# Design review: a minibinder against a DUF3577 domain-containing protein

The target is a DUF3577 domain-containing protein from Pseudomonadota, and the sequence used may be a single domain of it.

Target sequence: MTATTTQNTDHFNLHVNGVGYLNRVRWVETKSNGRKAQPFLACSISALRGNSEQPDYTYFDLRVSGSEAIQMVEQLMVDVDAQRKVVLSFRIGDIYPHLYMRDIRDDRGNRTNGREPAALIKGRLLLINSISIDGENVY

The starting design is a helical minibinder of 67 residues: QNFRDVEFTREEMREIVRALLRDRPAEFTEKIQRKLQGVIEDPDDAVNRNYFKSVLNGLAAREARRQ

The two are predicted to dock like this:
């Protein structure tokens, strides 16, 4: 690989491609140091893996990147918030593990005072190739 | 149609949200209604303004798909 100082467009392509359920579409405030922050668009994808009859899921926590992907995902926000089943085929990039602490829940799902370590995969949603809503292809 | 680039005044945002909630309630879950009420309460908040525009873009996209 040869890089030149006159070009700043070289990127490594660490990509994941697949299909999954879109959820948690939201605008996230970035900072507030005396001016209104420009929010970024975030979402989650529960990506399907393994046997199609009994699939497993890999959860991605994503920032939506690029004007086209942003436009498509924000148009889907009302459908996701309406709890419709939104399925995307996607390209995700720049994934990395993120460790955090979460509350331990009892048998009824109530928070306890205990906390436990957890992990999730963060990354960027780069491209959407197809969209279905409640089983109907819309893109 | 992309409302992202449209400038809305705070009163326009409130008026549109109130009309949407009054005239099209079946299109909104309780979660969406709560978020839209937040737009009425603080239309200058950047997250609320972006949510408002996302709802308009989403409704426009949904209507286009109904054809």
């Amino acid at each position: 690989m040869t890089a030149t100082t006159t070009q700043n467009t070289d990127h490594f392509n660490l990509h994941v491609n697949g299909v999954g359920y879109l959820n948690r579409v939201r605008w996230v405030e970035t900072k507030s140091n005396g001016r209104k922050a420009q929010p970024f668009l975030a979402c989650s994808i529960s990506a399907l893996r393994g046997n199609s009859e009994q699939p497993d899921y890999t959860y991605f926590d994503l920032r939506v990147s690029g004007s086209e992907a942003i436009q498509m995902v924000e148009q889907l926000m009302v459908d996701v918030d309406a709890q419709r089943k939104v399925v995307l085929s996607f390209r995700i990039g720049d994934i990395y593990p993120h460790l955090y602490m979460r509350d331990i829940r009892d048998d009824r799902g109530n928070r306890t005072n205990g906390r436990e370590p957890a992990a999730l995969i963060k990354g960027r949603l780069l491209l959407i190739n197809s969209i279905s809503i409640d089983g109907e292809n819309v893109y | 149609q992309n409302f992202r680039d449209v400038e809305f005044t705070r009163e326009e945002m409130r008026e549109i949200v109130r009309a949407l909630l009054r005239d099209r309630p079946a299109e909104f879950t309780e979660k969406i209604q709560r978020k839209l009420q937040g737009v009425i309460e603080d239309p200058d908040d950047a997250v609320n303004r972006n949510y408002f525009k996302s709802v308009l873009n989403g409704l426009a996209a949904r209507e286009a798909r109904r054809q």

The site centres on a target helix where acidic E74, D79 and D81 surround nonpolar M77, V78 and A82. Beside it lies a patch formed by target W27, on a strand, and P39, in a loop. The binder's third helix spans both regions, while its second helix and the preceding loop meet the area around target D81.

All structures and binding outcomes described here are computed, with none measured in an experiment. Each mutant is made from the incumbent, the best design so far, and compared with it. Changes always refer to binder residues.

## The third helix and the periphery

R62E ranks far worse than the starting design. On the binder's third helix, R62 forms a salt bridge with target D79, despite lying near the positive charge of target R84. The mutant has no reliable docked structure, but glutamate would replace that bridge with two facing acids, a likely reason for the drop.

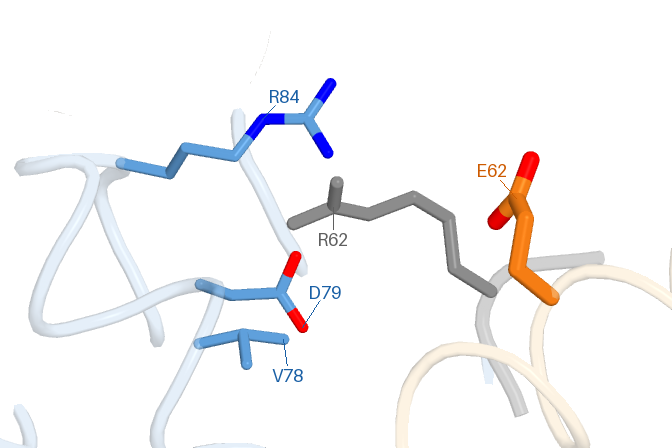
R62E laid onto the incumbent's pose, with the old side chain in gray, the new one in orange and target V78, D79 and R84 in blue. These views use one predicted model apiece and draw its polar contacts as dashes; the text follows the consensus of the predictions, so the two can differ.

E41D ranks better and becomes the incumbent. The change shortens an acidic side chain on the second helix by one carbon. Neither version keeps a lasting contact with the target, so the contacts do not explain the gain.

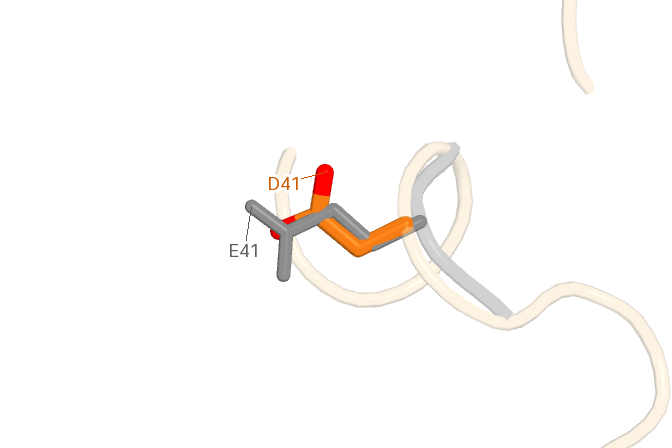
E41D, with no target residue near enough to draw.

With A61P, the design is expected to be a much weaker binder. Binder A61 rests against target Q75, and the mutant cannot be placed with confidence. Proline lacks the backbone NH that a helix needs, so it probably distorts the turn leading into binder R62 and R65.

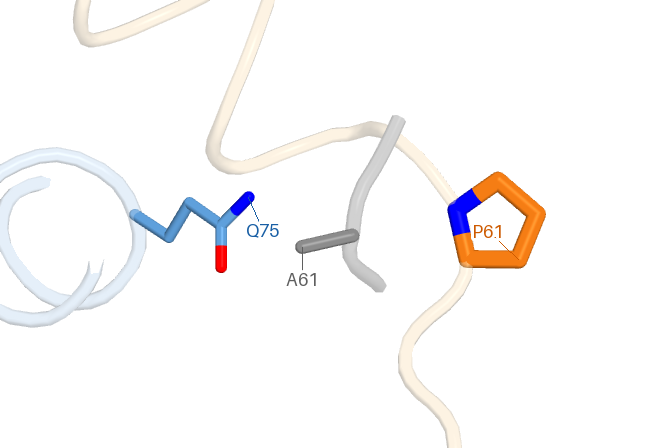
A61P beside target Q75.

N50D ranks far worse. Early in the third helix, both asparagine and aspartate lie against target W27 and make a backbone hydrogen bond to it. Elsewhere, binder K31 loses its packing against target D81. The local contacts do not explain the drop, though a negative charge may be costly beside the tryptophan ring.

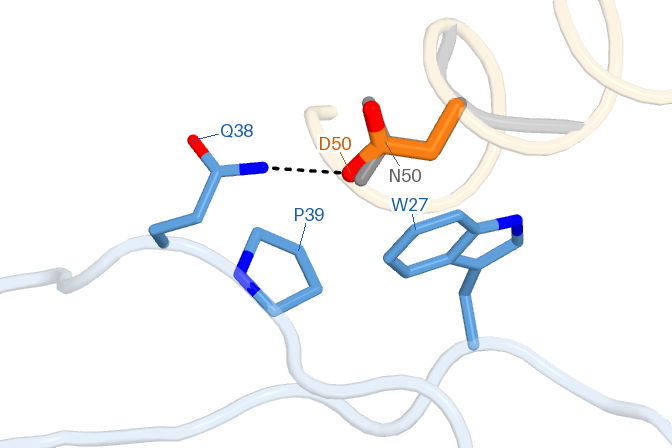
N50D with target W27, Q38 and P39.

## Along the target helix

Y51M/S54N is expected to bind far more weakly. In the middle of the third helix, Y51 and S54 both contact target M77, and the serine also hydrogen-bonds to target W27 and E74. No dependable complex emerges for the mutant. Losing the ring or crowding the serine's niche could each be responsible.

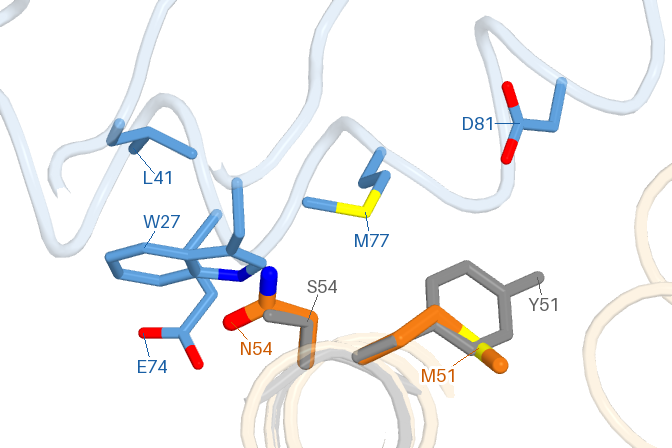
Y51M/S54N overlaid on the incumbent's pose, near target W27, E74, M77 and D81.

The pair I32G/R62S ranks far worse. Binder I32, on the second helix, fits against target V78, D81 and A82, while binder R62 pairs with target D79. The mutant's placement is uncertain. It removes both a nonpolar anchor and a charge partner, and their costs cannot be separated.

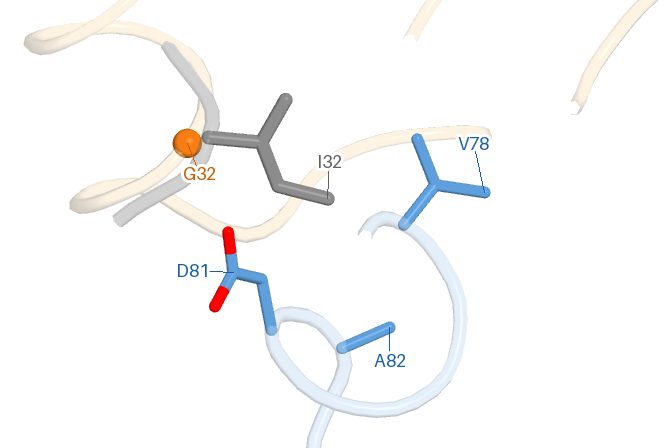
I32G set onto the incumbent's pose, facing target V78, D81 and A82.

R4M/K53M gives a design expected to be a much weaker binder. From the binder's opening loop, R4 leans on target W27 and forms a salt bridge with target E74, which K53 on the third helix only grazes. The mutant finds no convincing pose, plausibly because two positive charges disappear from around that acid.

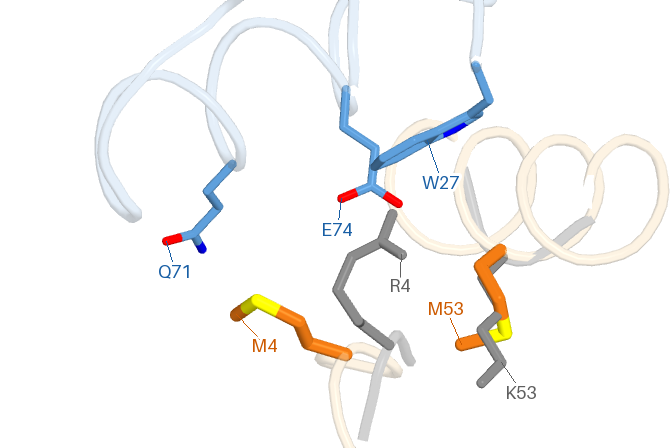
R4M/K53M superimposed on the incumbent's pose, with target W27, Q71 and E74.

## The patch at target W27 and P39

D45N/N50Y ranks better, and both changes join E41D in the incumbent. Binder position 45, in a loop, has no persistent target contact before or after. At position 50, tyrosine gives up the backbone hydrogen bond to target W27 but lies against both W27 and P39. Binder V47 loses its contact with target P39, and binder R65 is no longer near the like charge of target R84. A broad ring covering tryptophan and proline is a reasonable explanation, although neither change is tested alone.

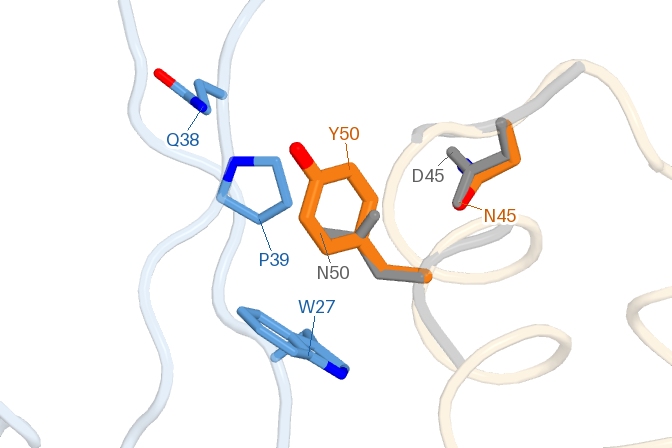
D45N/N50Y with target W27, Q38 and P39.

## Around target D81 and D79

T29S ranks worse than this new incumbent. The binder's loop residue keeps its hydrogen bond to the backbone of target D81 but stops touching target A82. Serine has threonine's hydroxyl without its methyl, which suggests that this small nonpolar contact matters.

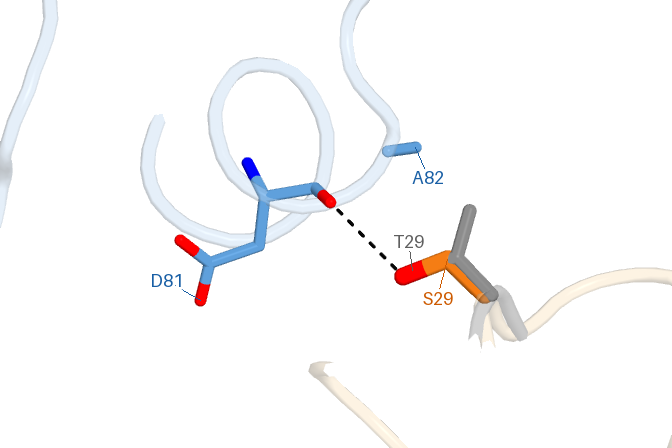
T29S next to target D81 and A82.

K31A is expected to be a weaker binder. On the second helix, K31 lies along target D81 and forms a salt bridge with it. Alanine keeps neither interaction, and binder I32 also loses contact with target V78. The lysine therefore seems to help seat its neighbour as well as pair with the acid.

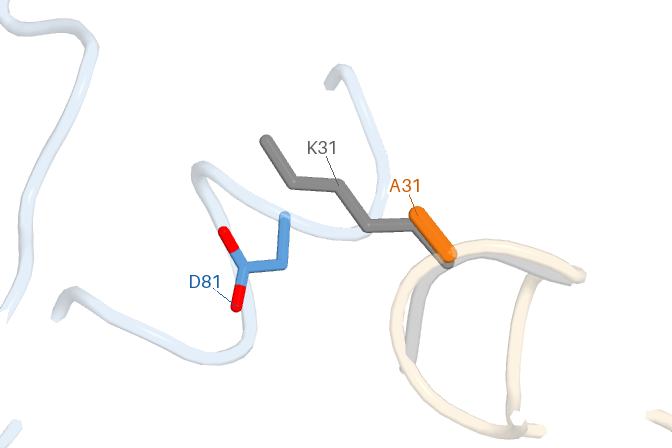
K31A opposite target D81.

I32V/R65D ranks far worse. Valine, one carbon smaller than isoleucine, still reaches target D81 but no longer V78 or A82. Near the end of the third helix, R65 bridges to target D79 and contacts target V138, whereas aspartate only brushes V138. Both losses probably contribute, and the new charge is a poor match for this acidic surface.

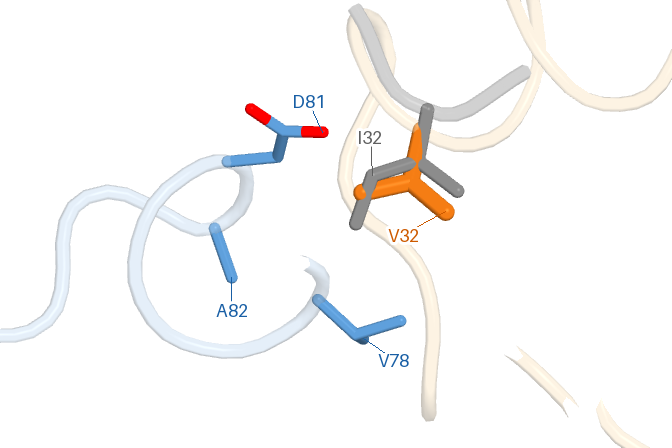
I32V with target V78, D81 and A82.

A weaker binder is expected from K31Y/R65V. Tyrosine stays against target D81 but cannot form the salt bridge, and valine loses the arginine's contacts with target D79 and V138. Binder I32 also leaves target V78, and binder K35 loses its bridge to target D81. Bulk appears to be a poor substitute for positive charge here, though each change's share is unknown.

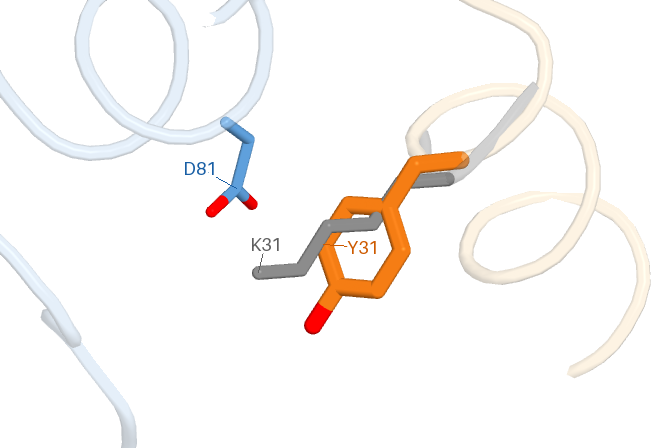
K31Y beside target D81.

I32V/K35R ranks worse. Valine again touches only target D81. One turn along the second helix, arginine keeps the charge of K35 but not its salt bridge to that aspartate. Binder K31 loses its contacts with D81 too, and binder R65 comes near target R84. Together, these conservative changes seem to unsettle a cluster that depends on side-chain shape.

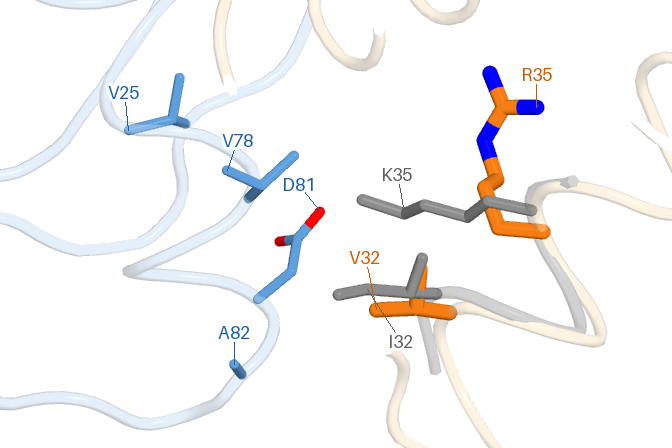
I32V/K35R with target V25, V78, D81 and A82.

## The centre of the interface and its flanks

Y50K/G58Q ranks far worse. Binder Y50 covers target W27 and P39, while G58, two turns further along, lightly touches target Q75 and V78. The mutant yields no trustworthy complex. Lysine removes the ring and glutamine adds bulk where the helices approach, so either could be at fault.

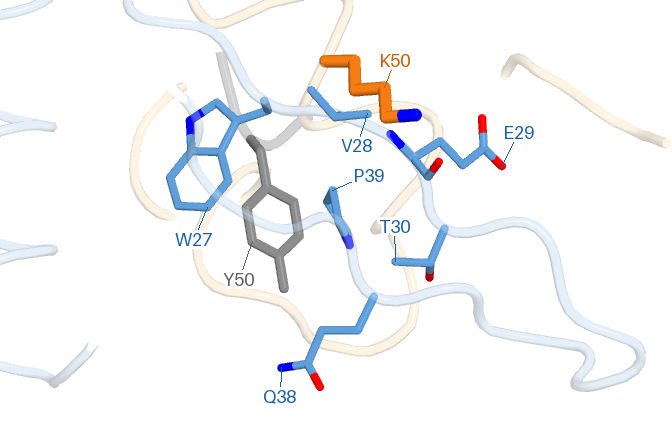
Y50K laid onto the incumbent's pose, near target W27, E29, Q38 and P39.

G58A alone is expected to be a much weaker binder. Glycine makes only faint contact with target Q75 and V78, yet adding one methyl leaves the docking unresolved. Alanine normally favors a helix, so lack of room is the likely cause, which would also fit the glutamine result.

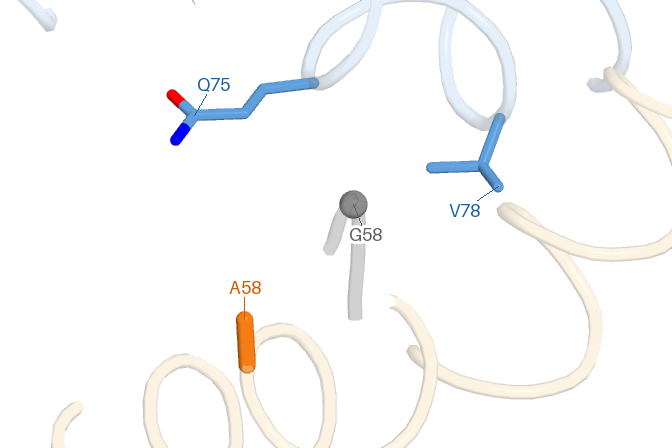
G58A overlaid on the incumbent's pose, with target Q75 and V78.

N2Q/K31G ranks far worse. Binder position 2, in the opening loop, has no stable target contact in either form. Glycine at 31 loses the interactions with target D81, and binder I32 loses target V78, just as with alanine. The larger penalty may reflect glycine loosening the second helix, though N2Q cannot be excluded.

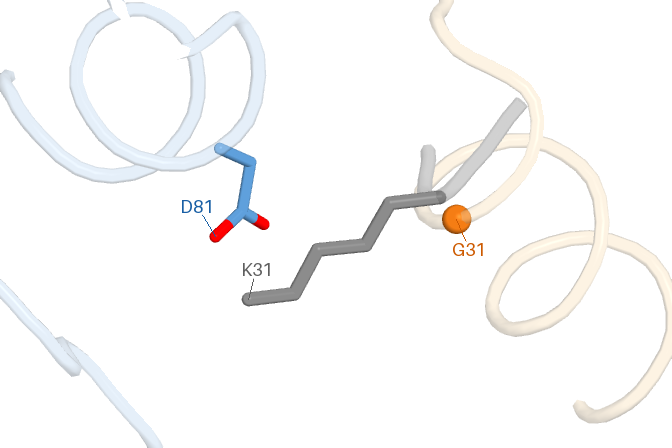
K31G facing target D81.

With Y51F, a far weaker binder is expected. Binder Y51 sits against target M77, and although phenylalanine keeps the ring, the mutant has no reliable placement. The hydroxyl evidently matters to the prediction. It hydrogen-bonds to target D81 in the starting design, but that bond is not seen in the incumbent, so the reason remains uncertain.

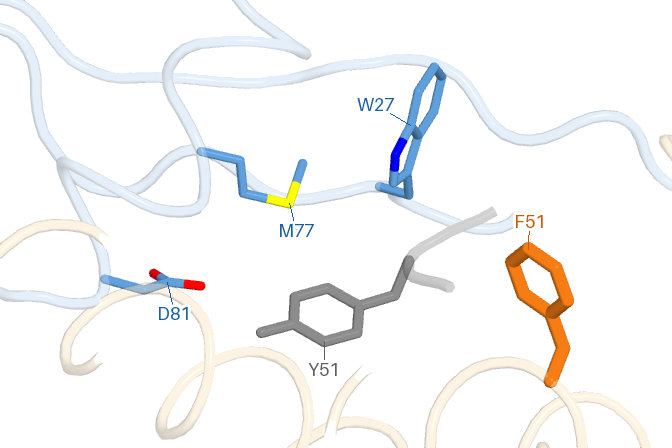
Y51F set onto the incumbent's pose, with target W27, M77 and D81.

Y50R ranks worse. Arginine still contacts target W27 and P39, and binder V47 regains its contact with P39, so no lost partner accounts for the result. A flexible, charged chain probably fits this patch less well than a neutral aromatic ring.

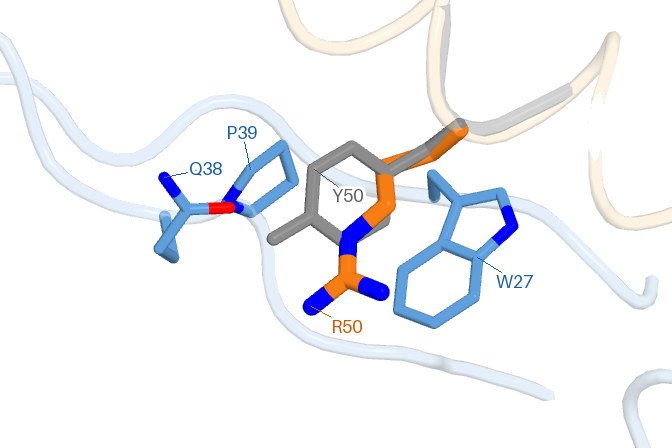
Y50R against target W27, Q38 and P39.

## The whole interface

The best design carries E41D/D45N/N50Y. It ranks far better than the start, and its interface is predicted with confidence.

Final sequence: QNFRDVEFTREEMREIVRALLRDRPAEFTEKIQRKLQGVIDDPDNAVNRYYFKSVLNGLAAREARRQ

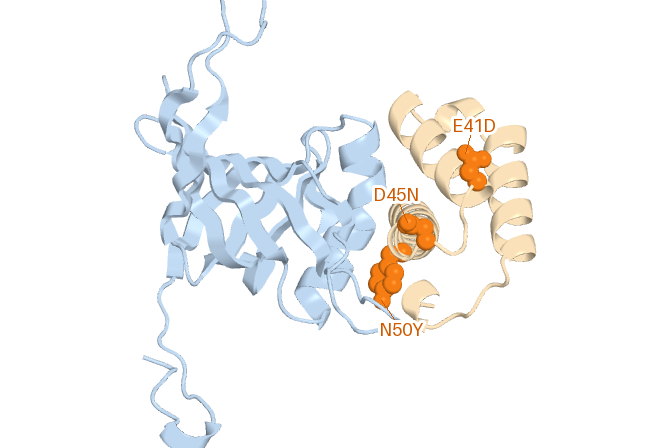
The final complex, with the target in pale blue, the binder in pale orange and the E41D/D45N/N50Y side chains as orange spheres.

The predictions favor positive side chains facing the target's acids: binder R4 at E74, K31 and K35 at D81, and R62 and R65 at D79. Between these, they favor a close fit, with binder I32 reaching target V78 and A82, and binder T29 supplying both a hydroxyl and a methyl.

On the binder's third helix, the preferred pattern is a neutral aromatic at 50 for target W27 and P39, tyrosine with its hydroxyl at 51, a small hydrogen-bonding residue at 54 and glycine at 58. The evidence for binder positions 4, 32, 35, 54 and 65 comes from paired changes and is less certain, while the benefit of binder D41 remains unexplained.

The predictions disfavor acids at binder position 50 or facing target D79, the loss of charge pairs, and smaller side chains at binder positions 29 and 32. They also argue against proline at 61 and added bulk at 58.